Designing a minibinder against an Apple domain-containing protein

The target is an Apple domain-containing protein from Pleosporales, or possibly one domain of it: MIASTFLLTAFAAFATAIPTSNVLSPRAGGPAAKPIPTTCTVSSPAYPTDTADATYQPADSTKDALVYYAYYSLDTDKTQLQKQCLEQCYGLGVTPPCVAAYWADNLVVPAGYYGGAGGNLATGCLMYNRTLETTDFVKATDGHATDAYVGDIKCPS

The starting binder: MSELQKIANKYAGKYKKYAEENGKKLTDEQVDELIEDLEEEAKSFDEESKKIHIQQAIDIVNGRQ

This is the structural model for those sequences.
Amino acid sequence: MIASTFLLTAFAAFATAIPTSNVLSPRAGGPAAKPIPTTCTVSSPAYPTDTADATYQPADSTKDALVYYAYYSLDTDKTQLQKQCLEQCYGLGVTPPCVAAYWADNLVVPAGYYGGAGGNLATGCLMYNRTLETTDFVKATDGHATDAYVGDIKCPS
Amino acid sequence: MSELQKIANKYAGKYKKYAEENGKKLTDEQVDELIEDLEEEAKSFDEESKKIHIQQAIDIVNGRQ
């Protein structure tokens, strides 16, 4: 078979590396992460704080405000992933805009997520077009939704 | 709009089989077909949202995470 010479085999040699920092989206893809200006505030007023052992995740009722969500293989740099999730929300560019991002480890991937069976645990980033309230959270199963973080982004108009 | 992501989930699922048969990556022609299917079903959505979900579907089907 002709080796698909129109694949421009010279370009196959350039598939040696993805640029490591300035053009990389987060490893699992998604919207471009954009630095949040210092004129914006990021806060977590609604996340429940009642016990040190409990973790919380957004309730099913928040799905109407969910504008983007992604799940990733486990990564060792959780602080970087939390920052990326928040910056992807800021950079998403939809209307109504993303104004709240929730990140946690050990979230259950839903069945059908990009054609997968789901049910496995993963790091997840959920992005919302409204701020979340305390009543938007439910207690997670023990061991799930660990290291949870939610950030509400408020920028000057 | 989680509805757009539901559409993306559907077509990523359809094309995941082909990537597996090709050794974990779609051919360029199959990528074009995936884009075409997503664009047609999602044509009522704004262009920027479509581009984000299309790119995510391609990345996940091709094994990027």

Every structure described here, and the effect of every replacement, is a computed prediction rather than a measurement.

Trial 1. Ser2Pro, at the start of the binder's first helix, is predicted to be neutral. Proline is often tolerated in a helix's first turn, where its missing amide hydrogen matters little. Neither version has a reliable placement on the target, so there are no contacts to compare, and the starting design remains the running best.

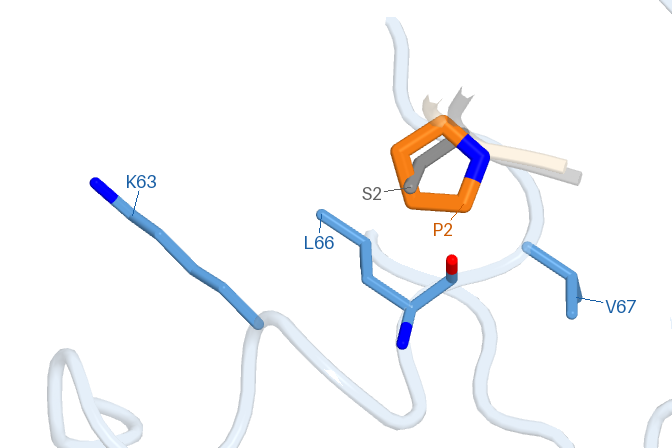
Ser2Pro, with the old binder overlaid on the new pose, shows the old side chain in gray, the new one in orange, and target Lys63, Leu66 and Val67 in blue. Only one of the repeated predictions is pictured each time, with dashes for its possible hydrogen bonds; a bond that most other predictions lack is treated as absent in the text.

Trial 2. Ala8Ile + Arg64Pro is predicted to be deleterious and is dropped. It puts a branched side chain in helix 1 and a rigid residue in the binder's terminal loop. The binder docks convincingly neither before nor after, so contacts cannot explain the decline.

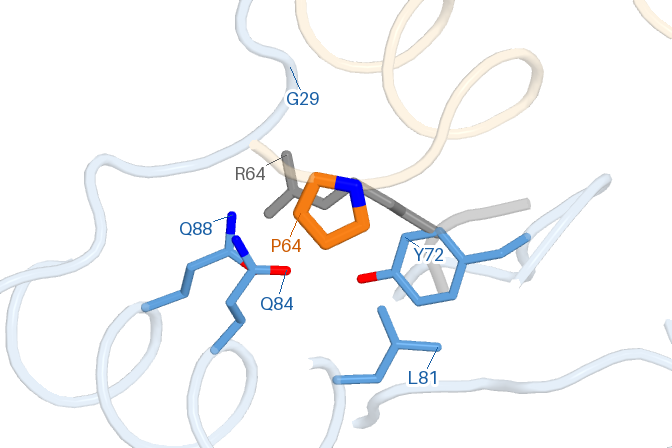
Arg64Pro with target Gly29, Tyr72, Leu81, Gln84 and Gln88, the old binder overlaid on the new pose.

Trial 3. With Ser49Tyr, in helix 3, predicted affinity is higher. The binder now takes up a well-defined position, in which its tyrosine lies against target Leu92 and Val94 and hydrogen-bonds to the backbone of target Val67. Tyrosine probably suits this site because it offers both a ring to cover hydrophobic side chains and a hydroxyl that reaches much farther than serine's. This design becomes the running best.

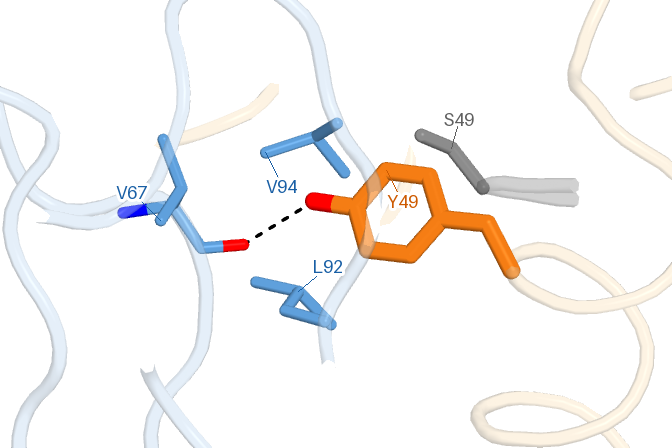
Ser49Tyr beside target Val67, Leu92 and Val94.

Trial 4. Ala8Tyr + Asn9Val, both in helix 1, is predicted to be strongly deleterious. In the running best, binder Ala8 touches target Tyr114, while binder Asn9 lies along the target loop of Gly112, Tyr113 and Tyr114 and hydrogen-bonds to the backbone of the last. The variant has no dependable binding mode and is discarded. Crowding by the new ring or loss of the hydrogen bond could each be responsible.

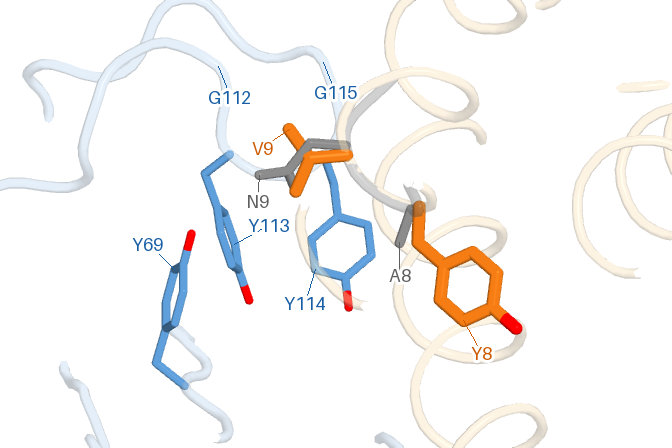
Ala8Tyr + Asn9Val overlaid on the earlier pose, with target Tyr69 and Gly112 through Gly115.

Trial 5. Gly13Gln + Gln56Glu gives much lower predicted affinity and is not kept. Binder Gly13, in helix 1, only grazes target Tyr114 and Gly115, and binder Gln56, in helix 3, rests on the same tyrosine. After the change, the binder's placement is uncertain. Added bulk at position 13 and a negative charge beside an aromatic ring are both plausible causes, which this trial cannot separate.

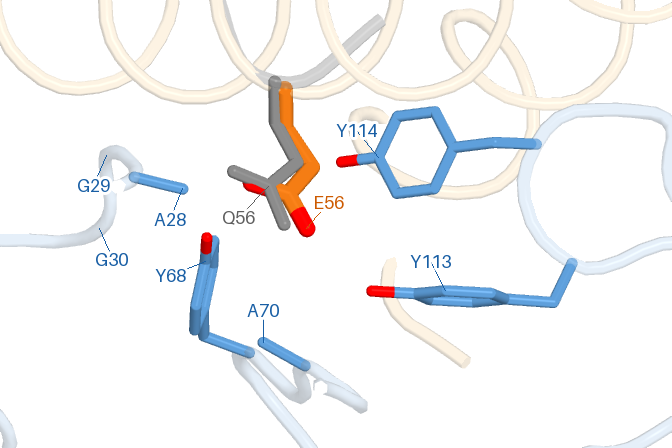
Gln56Glu overlaid on the earlier pose, among target residues including Gly29, Tyr68 and Tyr114.

Trial 6. His53Gln, in helix 3, is predicted to be beneficial. The histidine sits against target Tyr68, whereas the glutamine hydrogen-bonds to target Tyr114. Helix 1 gains hydrogen bonds too, from binder Gln5 to the backbone of target Tyr69 and from binder Asn9 to that same residue. The flexible amide may let both helices settle more closely around the target's tyrosines. Gln53 joins Tyr49 in the running best.

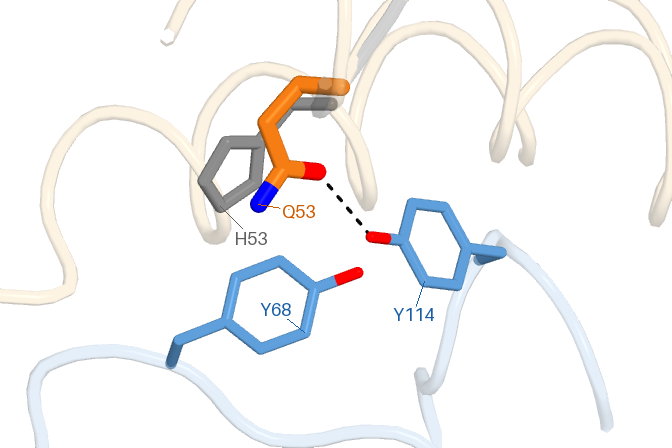
His53Gln with target Tyr68 and Tyr114.

Trial 7. For Ala12Leu, in helix 1, predicted affinity is much lower. Binder Ala12 is in contact with target Tyr114, and with leucine the complex is no longer well defined. There seems to be room for a methyl group and little more, so a larger hydrophobic side chain may push the target loop away. Alanine stays.

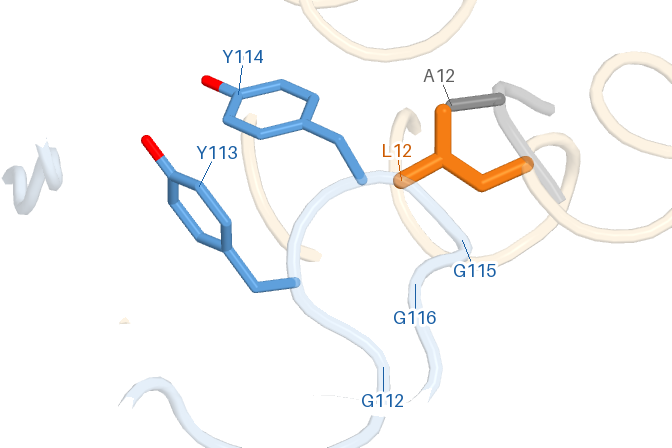
Ala12Leu overlaid on the earlier pose, next to target Gly112 through Gly116.

Trial 8. Asn9His is predicted to be deleterious. The histidine lies against target Tyr69, Tyr113 and Tyr114, but lacks the asparagine's hydrogen bonds to target Tyr69 and the Tyr114 backbone. Binder Gln5, Tyr49 and Gln56 pick up contacts with target Tyr68, while Gln5 stops packing against target Tyr114. These new contacts apparently do not make up for a well-placed amide, and Asn9 is retained.

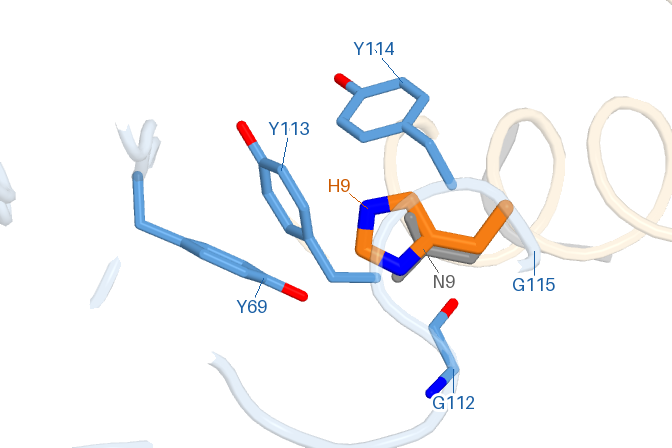
Asn9His with target Tyr69 and Gly112 through Gly115.

Trial 9. Asn9Leu lowers predicted affinity sharply and is rejected. Leucine is close to asparagine in size and shape, but its side chain cannot hydrogen-bond to target Tyr69 or the Tyr114 backbone, and no reliable docking emerges. The comparison suggests that this position depends on polar atoms as well as on filling space.

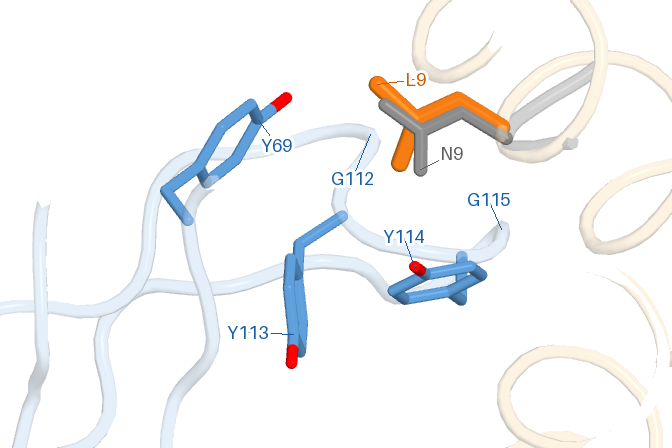
Asn9Leu overlaid on the earlier pose, near target residues including Tyr69, Tyr113 and Tyr114.

Trial 10. Arg64Met, in the terminal loop, is predicted to be strongly deleterious. Binder Arg64 has no persistent contact with the target, yet the variant loses its defined placement. The contacts do not explain this result, and the running best keeps its arginine.

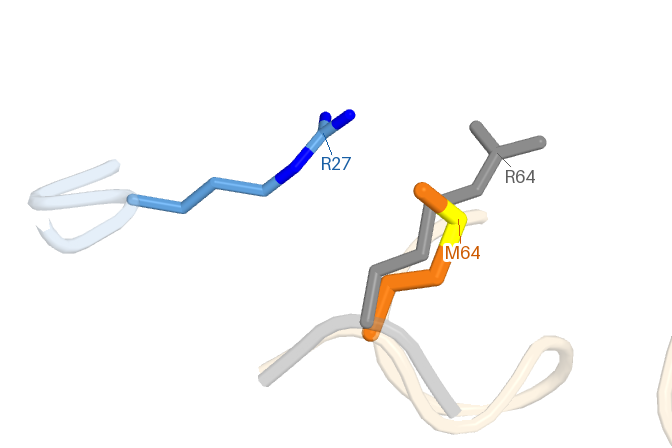
Arg64Met overlaid on the earlier pose, with target Arg27.

Trial 11. After Gly13Ser, predicted affinity is much lower. The binder's glycine just brushes target Tyr114 and Gly115, and even serine's small side chain leaves the binding mode in doubt. Having no side chain may be what lets helix 1 approach this loop, a reading that also fits the glutamine variant in trial 5. Glycine is kept.

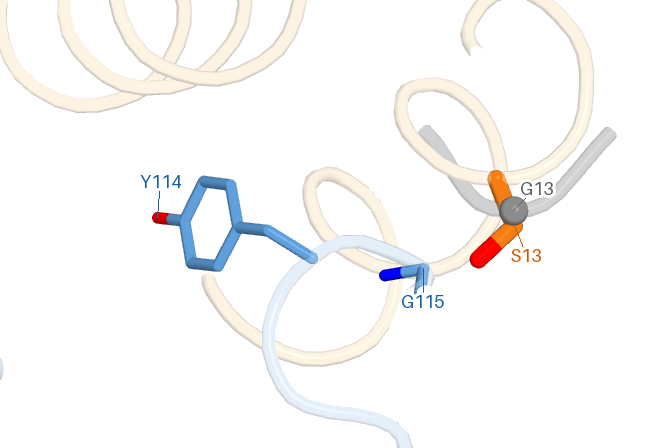
Gly13Ser beside target Tyr114 and Gly115.

Trial 12. Met1Lys + Ala12Glu is predicted to be highly deleterious and is set aside. Met1, at the binder's amino terminus, touches target Val67 and Pro96, and binder Ala12 touches target Tyr114. With charges at both nonpolar contacts, the binder finds no clear position. Neither replacement can be singled out, although glutamate, like leucine in trial 7, may be too large for position 12.

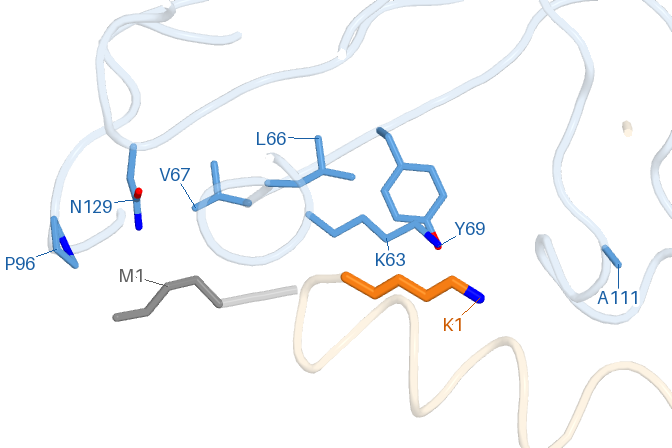
Met1Lys overlaid on the earlier pose, among target residues including Lys63, Val67 and Pro96.

Trial 13. Ile60Ala + Gln65Glu brings a large drop in predicted affinity. In helix 3, binder Ile60 spans target Tyr113 and Tyr114, whereas alanine reaches only Tyr114. At the binder's end, Gln65 has a backbone hydrogen bond to target Ser73, while glutamate makes no lasting contact. Binder Asn9 also loses its packing against target Tyr114. Thinner cover of the tyrosines, a released tail or both may account for the drop, and neither replacement is carried forward.

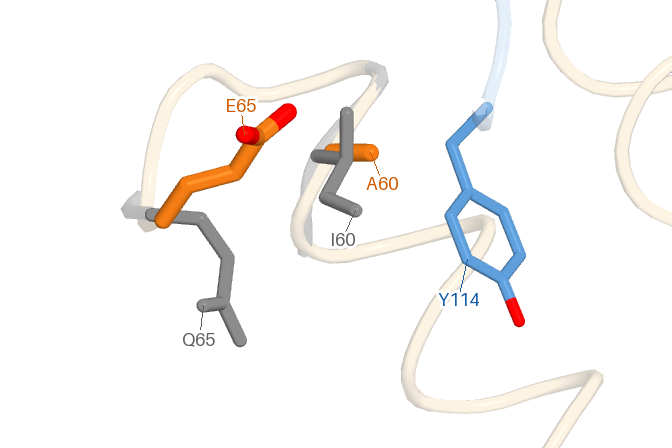
Ile60Ala + Gln65Glu with target Tyr114, the old binder overlaid on the new pose.

Trial 14. Gln65Arg is predicted to be beneficial and enters the running best. The binder's last residue gives up its bond to target Ser73 and lies against target Ala28 and Gly29. Binder Gln56 gains hydrogen bonds to target Tyr68 and the Ala28 backbone, and binder Met1 reaches target Lys63, although binder Ile52 leaves target Tyr68. The long arginine may help secure this end of the binder to the glycine-rich target loop. No salt bridge appears, so the gain cannot simply be put down to charge.

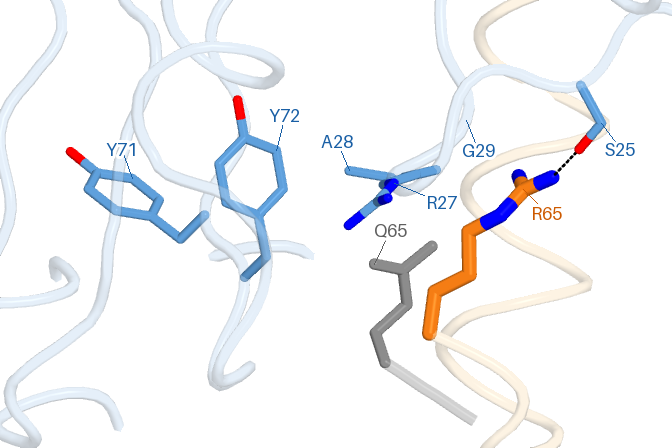
Gln65Arg among target residues including Arg27, Ala28, Gly29 and Tyr71.

Trial 15. With Ser2Pro + Gln56Asn, predicted affinity is higher, and both replacements are carried forward. Binder Pro2 keeps the serine's contact with target Val67 but not its backbone hydrogen bond with target Leu66. Binder Asn56 lets go of target Ala28 and Gly29, keeps the hydrogen bond to target Tyr68 and adds one to target Tyr114. Elsewhere, binder Tyr49 gains a hydrogen bond to the backbone of target Gly93, and binder Met1 trades target Lys63 and Tyr69 for Tyr68. The shorter amide may fit better between the tyrosines, but the credit belongs to the pair, since Ser2Pro alone appears only in a design with no settled interface.

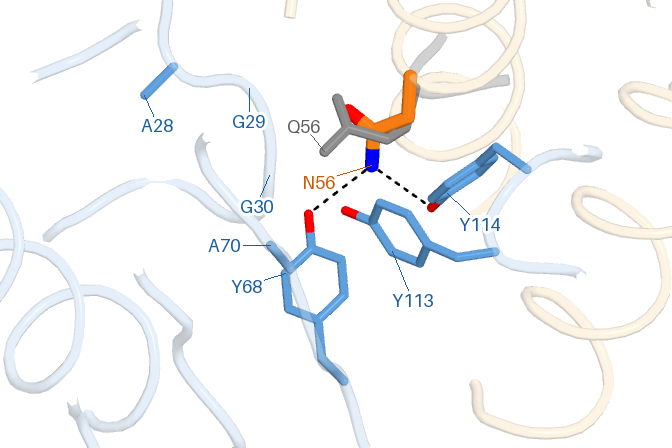
Gln56Asn among target residues including Ala28, Gly29, Tyr68 and Tyr114.

Trial 16. Asn9Met is predicted to be strongly deleterious and is dropped. Methionine is flexible, but it cannot reproduce the amide's hydrogen bonds to target Tyr69 and the Tyr114 backbone, and the docking becomes unreliable. Together with the histidine and leucine variants, this points to a need for asparagine's particular length and hydrogen-bonding geometry.

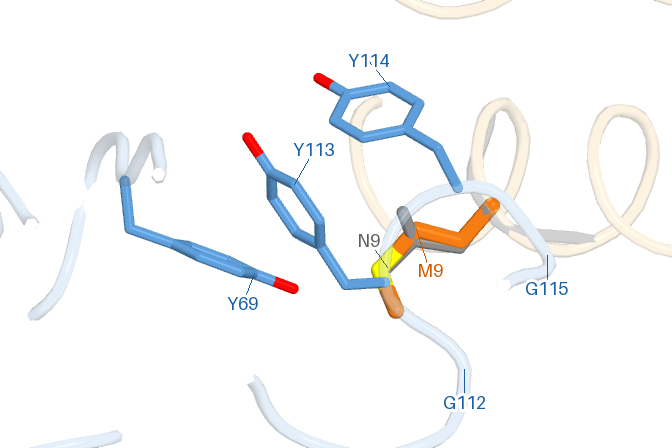
Asn9Met overlaid on the earlier pose, with target Tyr69 and Gly112 through Gly115.

Trial 17. Gln53Met gives lower predicted affinity. Methionine rests on target Tyr68, as the original histidine does, and forfeits the hydrogen bond to target Tyr114. Binder Gln5 also loses its hold on that tyrosine, and binder Met1 leaves target Tyr68, while binder Pro2 gains a contact with target Leu66. Across the residues seen at position 53, bonding to target Tyr114 seems worth more than packing against Tyr68. Glutamine stays.

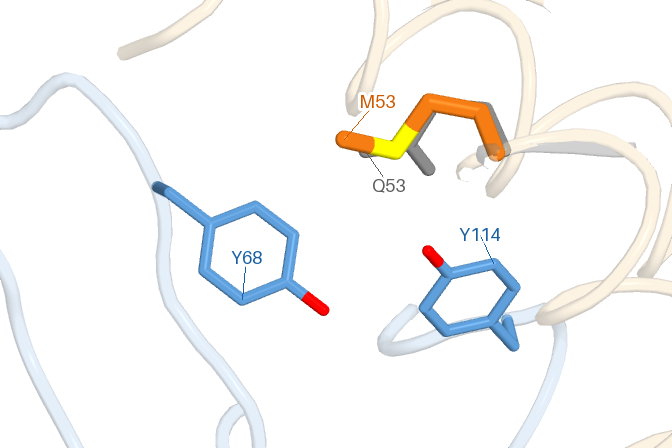
Gln53Met with target Tyr68 and Tyr114.

Trial 18. Gln5Asn + Lys16Ser, which shortens two side chains in helix 1, is predicted to be highly deleterious. Binder Gln5 lies against target Tyr69 and Tyr114, hydrogen-bonding to the backbone of the first and also to the second, while binder Lys16 touches target Gly115. The variant has no convincing placement and is discarded. The shorter residues may fail to reach these partners, though their separate effects are unknown.

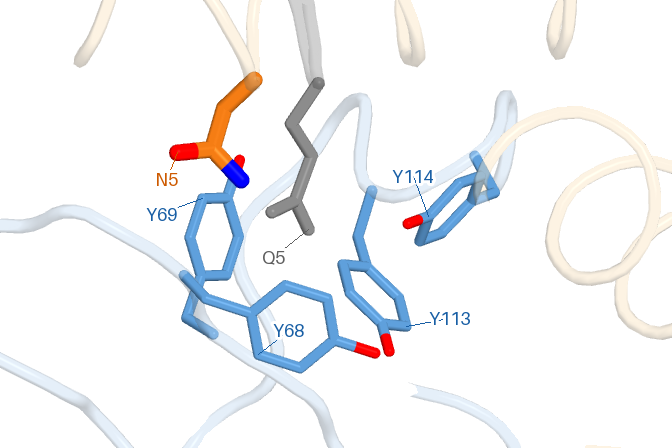
Gln5Asn overlaid on the earlier pose, with target Tyr68, Tyr69, Tyr113 and Tyr114.

Trial 19. For Ile52Trp, in helix 3, predicted affinity is lower. Tryptophan keeps the isoleucine's contacts with target Gly30 and Pro31, hydrogen-bonds to the Gly30 backbone and reaches target Leu92, and binder Asn9 and Arg65 gain contacts as well. However, binder Tyr49 loses target Gly93 and Val94, and binder Met1 loses target Tyr68. The bulky ring may disturb Tyr49, one helical turn away, at a cost that outweighs the additions. Isoleucine is retained.

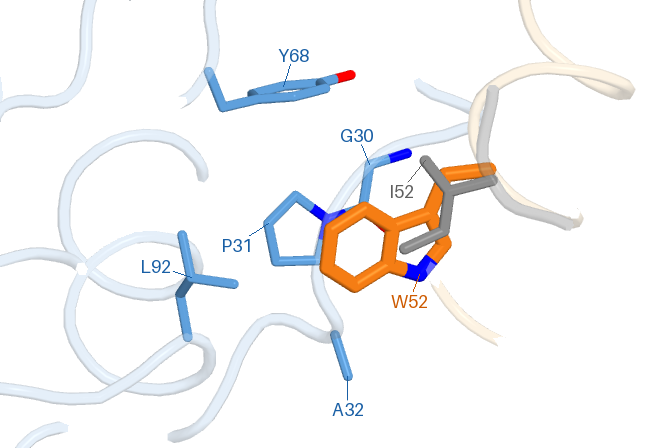
Ile52Trp with target Gly30, Pro31, Ala32, Tyr68 and Leu92.

The overall best is the design from trial 15, carrying Ser2Pro + Ser49Tyr + His53Gln + Gln56Asn + Gln65Arg. Its predicted affinity is much higher than that of the starting design, and its interface is modelled with confidence.

The final binder: MPELQKIANKYAGKYKKYAEENGKKLTDEQVDELIEDLEEEAKSFDEEYKKIQIQNAIDIVNGRR

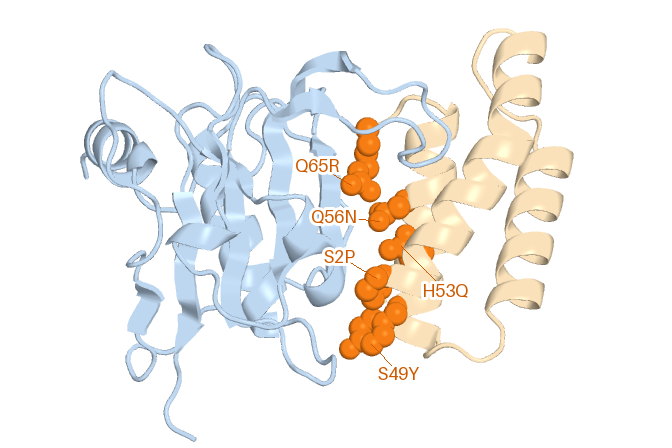
The whole final complex, with the target in pale blue, the binder in pale orange and the side chains that differ from the start as orange spheres.

The predictions favor a binder that surrounds target Tyr114 with two helices and uses neutral amides to hydrogen-bond to it and to the target's strand residues Tyr68 and Tyr69. Binder Gln5, Asn9, Gln53 and Asn56 form this network. Single replacements support asparagine at 9 and glutamine at 53, while the evidence at 5 and 56 comes from paired changes. Around them, the favored binder has small residues at Ala8, Ala12 and Gly13, an untested Ala57 against target Tyr114, and the larger hydrophobic Ile60 across target Tyr113 and Tyr114.

Beyond this center, the predictions favor tyrosine at binder position 49 against target Leu92 and Val94, isoleucine over tryptophan at 52 against target Gly30 and Pro31, and arginine at 65 beside target Ala28. Binder Met1 and Pro2 provide nonpolar cover for target Val67, and binder Lys16 meets target Gly115. The predictions disfavor hydrophobic substitutes for the amides at binder positions 9 and 53, added bulk where helix 1 meets the target loop, and methionine in place of binder Arg64, even though that arginine has no lasting contact of its own.